Side-chain recognition between a nanobody and THEM4

Target, acyl-coenzyme A thioesterase THEM4: MSAAKPFQDLGSVAHCHGCGPDNERGLRIKSNWDGEEAVCNWRPQPHHCGGSKDIVNGGIIATLIDCHSLNLAIAHAYKSEGRPIGSSPKIGYVTGSLNVSYHRPTPIAETLQLRAKIVKVEGRKAWINCTLSAAGRVCATGEVLGIRVERQR

Starting binder, a nanobody of 123 residues: EVQLLESGGGEVQPGGSLRLSCAASGFTFSDHIMSWYRQAPGKQREWVSTINSNGKTYYAESVKGRFTISRDNAKNTLYLQMSSLRAEDTAVYYCATGRNKYRYGDGGWPDYWGQGTLVTVKP

Backbone model:
């Protein structure tokens, strides 16, 4: 049984700080389907800390939520068109808005799990809800608006 | 239950043509996104073409301009017209679909597959 490739490895975005597989200094998140949701598991490094070295920086959290959510929007659009991620014509999304709520400190020593789901799609707009959890507890949530863009190459 | 049965495969010379058919049953055919995939020996199964319920079509770059997907909703049949065939088109061709028009399948793959029909392009 072969494992499914993450969305990012199928040609989503090569150099993005959050999710680009070719950005060696980036976060390099990997997102996969889990039923109707997208899931990403990601382990912080010590340099991702906030003001306390024991917690993850709030901006890193926002980057994770943003990129995971937009990769879901991309994957969902390909799935809705019945074609593989990366096939022509290329589908892209950019962030229209990002609203992050921080509910509890995010521990740096834990693997983080992000789960995102499509709330609705209307024309070029996709609304995504995302949770970020550690040790089974929700640490942050995001409401993300993605805007579809046309990519010819 | 859902059944997809491909036919029309065979041997053909380079530059030749074949028409594949897929007889569908067990679901409301006119509502579904329908696709062709293929698998060459020793290779991963790869997407070839998709036609939506409204007739919009998409093609892999490797077949664009040479293959034409179509459907006949009255006959519950999906077609793939293949022209200008090349050696790299040699594969087992599969008809595939998801559970409904808004859901292609878990993990981004179709939920239902036919048994396949072999296309061999001879030297």
């Amino acid at each position: 049984m072969s494992a499914a490739k993450p969305f990012q490895d199928l040609g989503s975005v090569a150099h993005c700080h959050g999710c680009g597989p070719d950005n060696e200094r980036g976060l390099r998140i990997k997102s996969n389907w889990d039923g109707e949701e997208a899931v990403c598991n990601w382990r912080p490094q010590p340099h991702h800390c906030g003001g306390s070295k024991d917690i993850v920086n709030g901006g890193i959290i926002a980057t994770l939520i943003d990129c995971h959510s937009l990769n879901l929007a991309i994957a969902h659009a390909y799935k809705s068109e019945g074609r593989p991620i990366g096939s022509s014509p290329k589908i892209g999304y950019v962030t229209g808005s990002l609203n992050v709520s921080y509910h509890r400190p995010t521990p740096i020593a834990e693997t983080l799990q992000l789960r995102a789901k499509i709330v609705k799609v209307e024309g070029r707009k996709a609304w995504i809800n995302c949770t970020l959890s550690a040790a089974g507890r929700v640490c942050a949530t995001g409401e993300v608006l993605g805007i579809r863009v046309e990519r010819q190459r | 239950e859902v059944q997809l049965l491909e036919s029309g495969g065979g041997e053909v010379q380079p530059g030749g043509s074949l028409r594949l058919s897929c007889a569908a049953s067990g679901f409301t055919f006119s509502d579904h996104i329908m696709s062709w995939y293929r698998q060459a020996p020793g290779k991963q199964r790869e997407w070839v073409s998709t036609i939506n319920s409204n007739g919009k079509t998409y093609y892999a770059e490797s077949v664009k301009g040479r293959f034409t997907i179509s459907r006949d909703n009255a006959k519950n049949t999906l077609y793939l017209q293949m022209s200008s065939l090349r050696a790299e088109d040699t594969a087992v061709y599969y008809c595939a679909t998801g559970r409904n028009k808004y859901r292609y399948g878990d993990g981004g793959w179709p939920d239902y597959w036919g048994q396949g029909t072999l296309v061999t392009v001879k030297p």

The site on THEM4 comprises helical residues K79, S80 and E81 and the following loop, from G82 to P89, with W33, G35 and E36 nearby. In the starting complex, the binder's framework lays W47 against target R83, P84 and S87 and hydrogen-bonds to target S88 through E61. Its three binding loops, CDR1 to CDR3, supply the other contacts. Residues are numbered sequentially along each chain, not by an antibody scheme.

All structures and binding changes described here are computational predictions, not experimental observations. Each design is made from the template, the best design so far, and compared with it.

1. Y58V, Y104P and G105Y alter CDR2 and CDR3. Y58 rests against target E81, R83 and P89, Y104 against G82, and the G105 backbone hydrogen-bonds to K79. The result is a large predicted loss, and the template is kept. No reliable binding geometry emerges. Lost aromatic surface or a distorted CDR3 backbone could each be responsible.

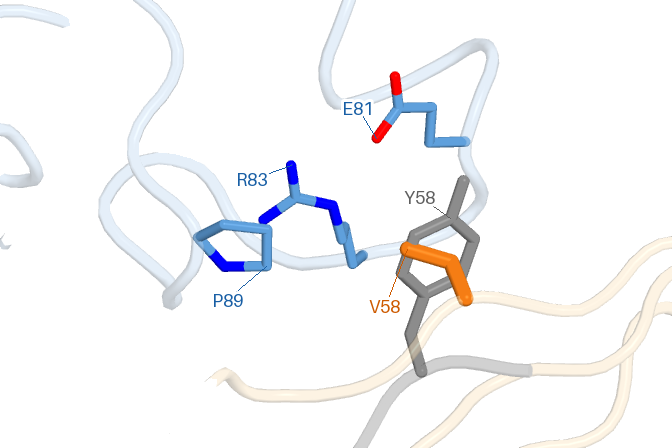
Y58V beside target E81, R83 and P89, with the old side chain gray, the new one orange and target residues blue. Throughout, dashed lines are the polar contacts of just the one model drawn; the description keeps to bonds found in a majority of the models.

2. N52P and Y58A in CDR2 accompany Y104F. N52 only grazes target E81, whereas Y58 covers E81, R83 and P89 and Y104 meets G82. The calculation strongly disfavors the design, which is set aside. Its contacts are uncertain. Removing the Y58 ring or forcing proline into CDR2 seems a likelier cause than losing the Y104 hydroxyl.

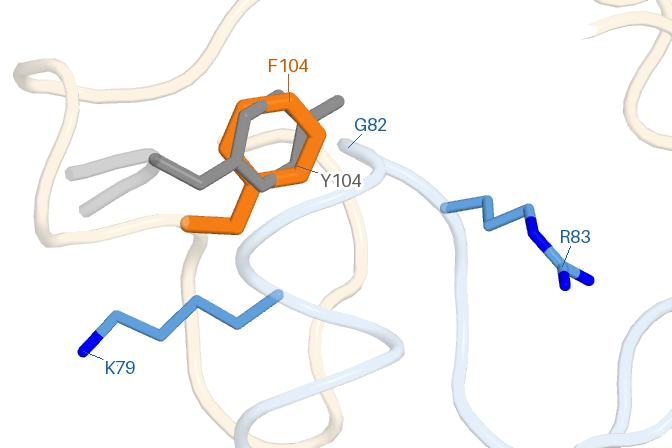
Y104F with target K79, G82 and R83.

3. S35P, T50L and G108V span all three loops. T50 sits against target G82 and hydrogen-bonds to its backbone, while binder S35 and G108 lightly touch target G82 and W33, respectively. Predicted affinity is much lower, so the template stands. The binder cannot be placed with confidence. Leucine cannot replace the threonine's hydrogen bond, though proline may also disturb the nanobody's fold.

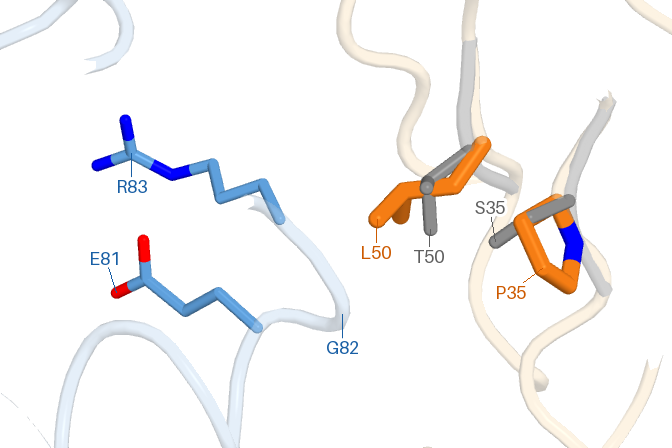
T50L and S35P, overlaid on the template's pose, with target E81, G82 and R83.

4. Y59L changes a CDR2 residue that brushes target S88, and G105E replaces the glycine bonded to target K79. The pair is predicted to destabilize the complex greatly and is dropped. No dependable pose results. Although glutamate might seem a natural partner for lysine, this turn may need the small size and flexibility of glycine.

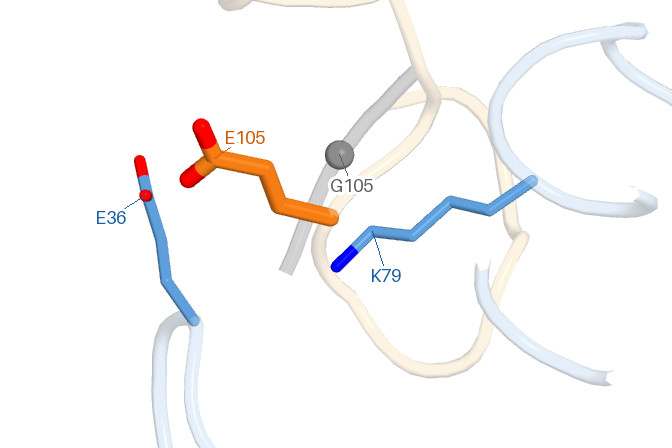
G105E near target E36 and K79.

5. Y102T and Y104W both fall in CDR3, where Y102 has no persistent contact and Y104 lies on target G82. Predicted affinity is essentially unchanged, and the template is retained. T102 just reaches target S80, and W104 lies against K79 and G82. Position 104 appears to accept a larger ring, unless the substitutions offset each other.

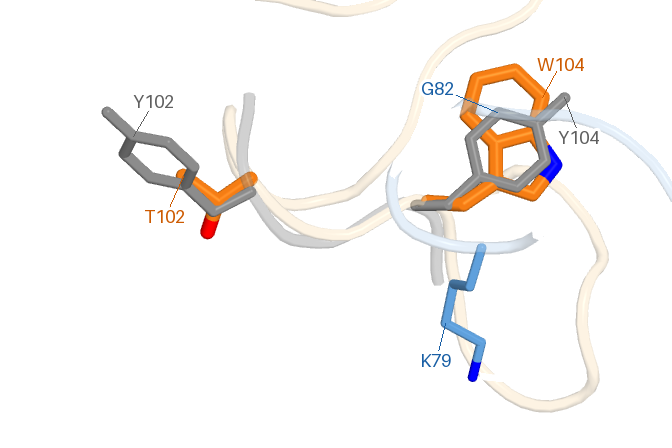
Y104W and Y102T with target K79 and G82.

6. Y58W enlarges the ring lying on target E81, R83 and P89, and D106L replaces a CDR3 aspartate in marginal contact with target G35. The combination is expected to hurt and is not adopted. The new interface is poorly defined. Aromatic character alone may not suffice at 58, or leucine may be unsuitable at 106.

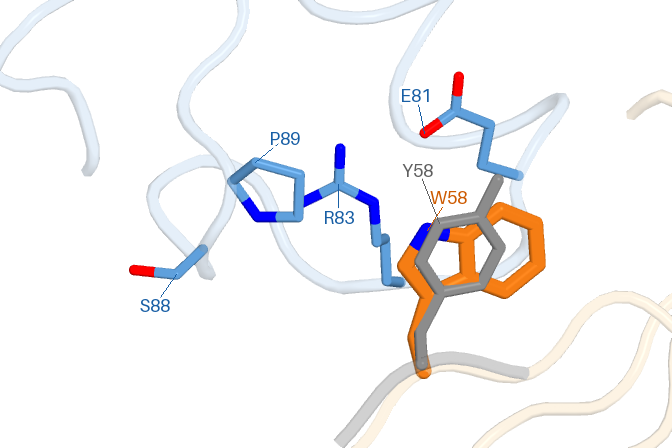
Y58W among target E81, R83, S88 and P89.

7. S53V in CDR2 joins Y102T and R103G. Of the old residues only R103 engages the target steadily, through a salt bridge to E36. The calculation favors this design, and it becomes the template. T102 now settles against target S80 and binder W109 against target M1, while V53 and G103 make no lasting contact. The salt bridge is evidently dispensable here. Since Y102T brought no gain in design 5, glycine may help by letting CDR3 seat the threonine, although V53 could also contribute.

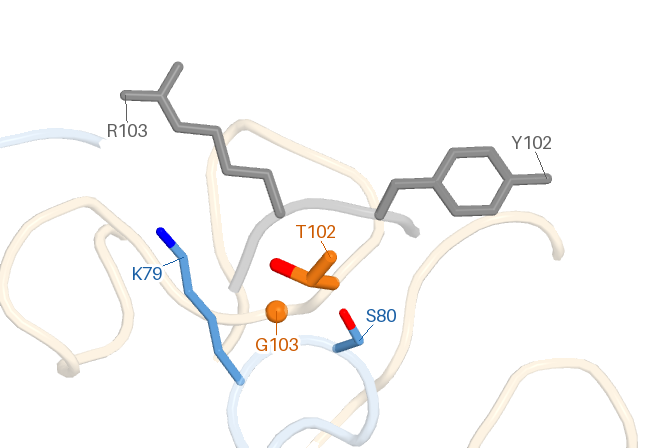
R103G and Y102T with target K79 and S80, the old binder overlaid on the new pose.

8. Y58R is paired with D106I. In this template Y58 hydrogen-bonds to target E81 while contacting E81, R83 and P89, and D106 lies near the like charge of target E36. A large predicted loss leaves the template in place. No trustworthy pose is found. Both substitutions look reasonable by charge, which suggests that shape matters more at one or both positions.

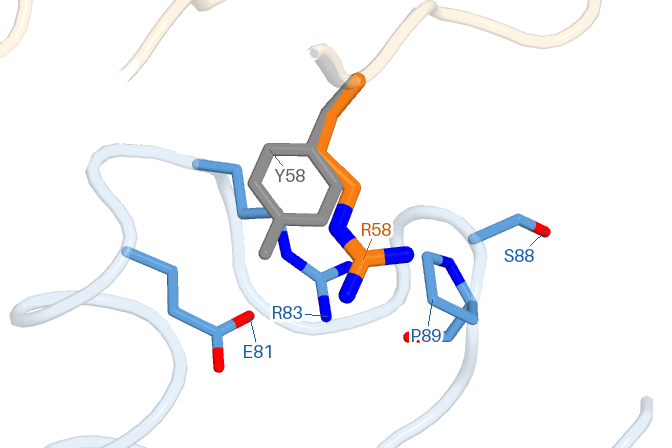
Y58R, overlaid on the template's pose, with target E81, R83, S88 and P89.

9. D31S in CDR1 comes with K101P and T102Y in CDR3. D31 and K101 have no steady partner, while T102 leans on target S80. The design is strongly disfavored by the calculation and is discarded. Its binding mode is unresolved. Tyrosine may no longer fit at 102, or proline at 101 may misdirect the loop.

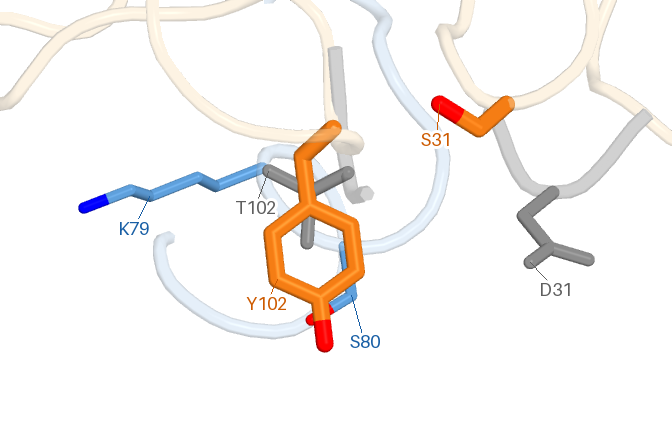
T102Y and D31S with target K79 and S80.

10. I33N replaces a CDR1 side chain resting on target E81, and D106P removes the carboxylate near target E36. Together they are predicted to stabilize the complex, giving a new template. The P106 backbone accepts a hydrogen bond from target K79, which binder T102 now also contacts. N33 only skims target S80, E81 and G82. Charge removal did not rescue designs 6 and 8, so proline may also help by shaping the loop. Asparagine may suit its polar surroundings as well.

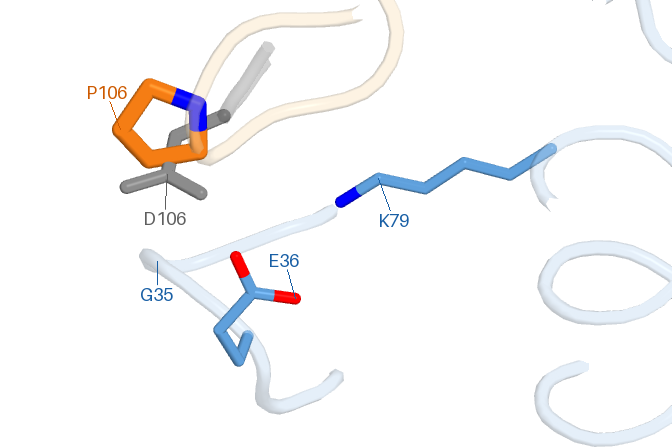
D106P with target G35, E36 and K79.

11. T102A trims the side chain lying on target K79 and S80, and P106L replaces the proline whose backbone bonds to K79. Predicted affinity is far lower, and the template is unchanged. The variant has no well-defined placement. Reduced packing and a looser loop could both weaken the hold on K79.

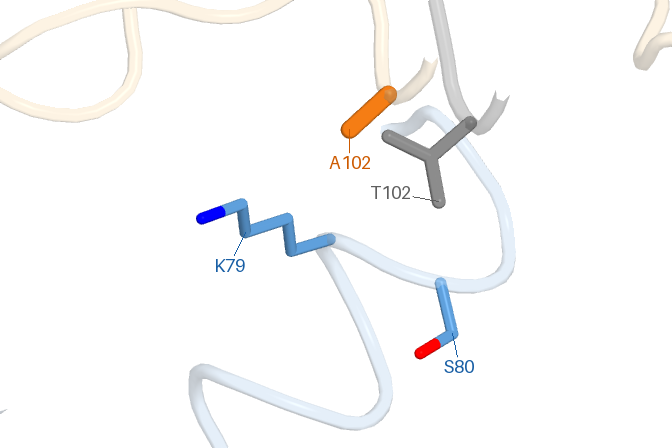
T102A beside target K79 and S80.

12. N33Q lengthens a residue at the fringe of target S80, E81 and G82, and G107I replaces a CDR3 glycine whose backbone hydrogen-bonds to target K79. The pair is expected to hurt considerably and is not kept. New contacts cannot be assigned reliably. A branched side chain plausibly disrupts the turn around K79, though glutamine may share the blame.

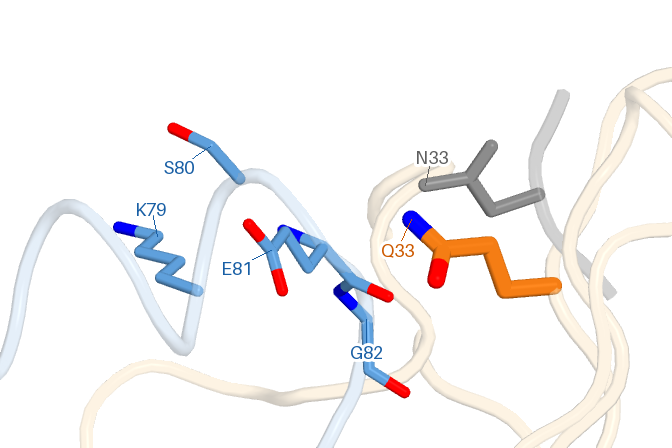
N33Q with target K79, S80, E81 and G82.

13. N52Q in CDR2 and W109G in CDR3 change residues that have no consistent target contact in the current template. There is a predicted gain, and both are carried forward. Q52 hydrogen-bonds to the backbone of target E81, while G109 remains unengaged. The longer amide may reach that backbone more easily, and removing an idle tryptophan may let CDR3 settle.

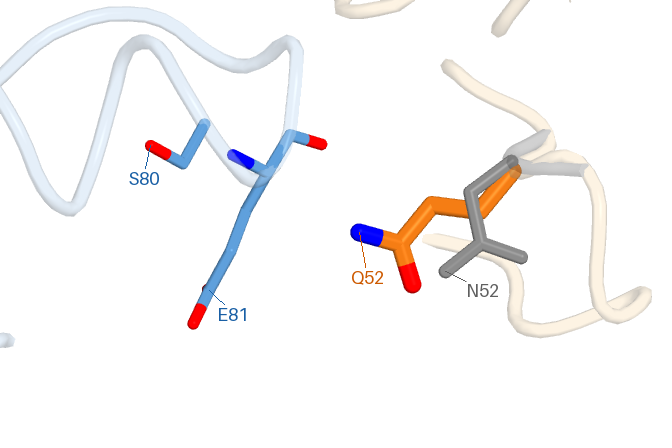
N52Q beside target S80 and E81.

14. S35T and T102I enlarge two binder residues, S35 at the edge of target G82 and T102 against target K79 and S80. The design is predicted to destabilize the complex greatly, so the template stays. T35 and I102 keep the same partners as their predecessors, and the contacts do not explain the loss.

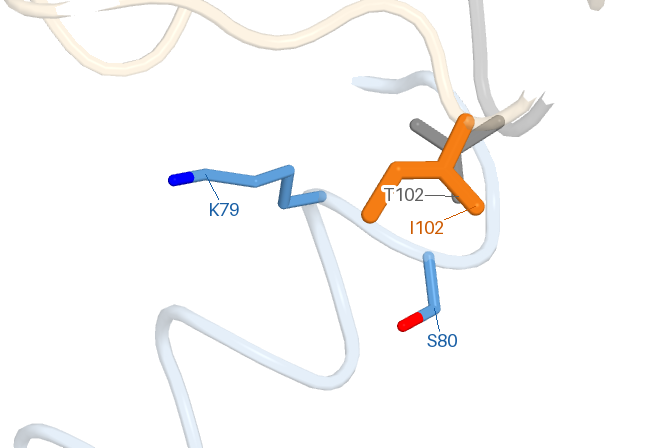
T102I with target K79 and S80.

15. Q52N shortens the amide bonded to the backbone of target E81. Y58H replaces the tyrosine that hydrogen-bonds to E81 and spans E81, R83 and P89. Predicted affinity is lower, and neither is retained. N52 keeps the backbone bond and also lies against E81, while binder N33 and N100 gain hydrogen bonds to the target's S80 backbone and E36, respectively. H58, however, loses the E81 hydrogen bond and the P89 contact, which is the likelier cause.

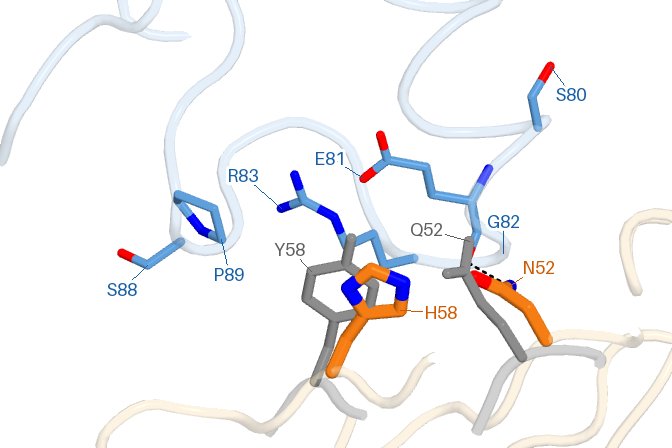
Y58H and Q52N with target S80, E81, G82, R83, S88 and P89.

16. N33I restores the original isoleucine where asparagine lightly contacts target S80, E81 and G82, and G107S alters a glycine bonded to target K79. The outcome is a predicted loss, and the template holds. I33 rests on target G82, but S107 has no stable contact, and binder E61 loses its hydrogen bond to target S88. As in design 12, a side chain at 107 may disturb the turn, although both designs also remove N33.

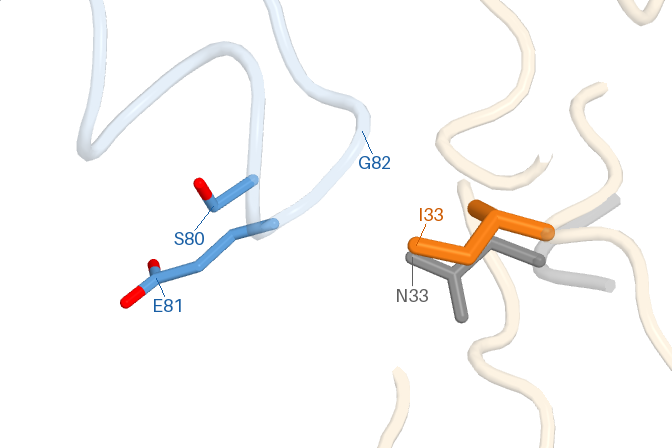
N33I near target S80, E81 and G82.

17. T102K replaces the threonine against target K79 and S80, and G108N a glycine that grazes target W33. The calculation strongly disfavors the pair, and it is not adopted. Yet K102 keeps its packing and hydrogen-bonds to target H76 and S80, and N108 bonds to target W33. Binder N33 and Q52 gain bonds to the target's S80 backbone, and E61 packs against target S88. These contacts do not account for the loss, which might reflect loop strain or the cost of stripping water from polar groups.

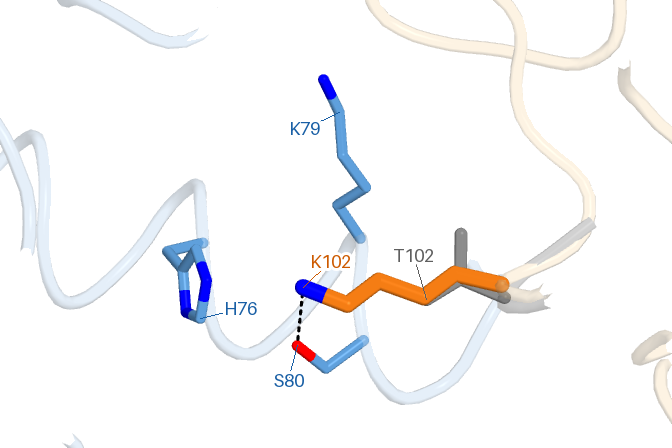
T102K with target H76, K79 and S80.

The best design overall is design 13, with a predicted affinity far higher than that of the starting nanobody. It carries I33N, N52Q, S53V, Y102T, R103G, D106P and W109G, and its interface is modelled with confidence.

Final sequence: EVQLLESGGGEVQPGGSLRLSCAASGFTFSDHNMSWYRQAPGKQREWVSTIQVNGKTYYAESVKGRFTISRDNAKNTLYLQMSSLRAEDTAVYYCATGRNKTGYGPGGGPDYWGQGTLVTVKP

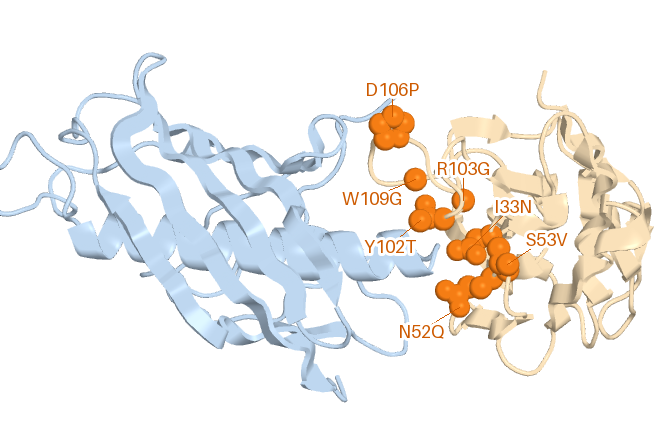
The whole final complex, with the target pale blue, the binder pale orange and side chains that differ from the start as orange spheres.

The predictions favor a binder that covers the target's G82 to P89 loop with aromatic rings and wraps CDR3 around target K79. On the loop side, binder W47 and Y58 supply the packing. T50 and Q52 offer polar groups to the backbone of target G82 and E81, and E61 bonds to target S88. Tyrosine appears best at 58, where it combines a ring with a hydrogen bond to E81. W47 and E61 were never varied, so their roles rest on modelled contacts alone.

In CDR3, the predictions favor a small polar threonine at 102, an aromatic residue at 104, and the G105, P106, G107 turn that presents its backbone to target K79. They also lean toward asparagine at binder position 33, and they require no salt bridge to target E36. Because substitutions always came in groups, these preferences are inferences. They argue against replacing Y58 or T102, adding side chains at G105 or G107, placing a bulky aliphatic residue at 106, or assuming that extra hydrogen bonds will raise predicted affinity.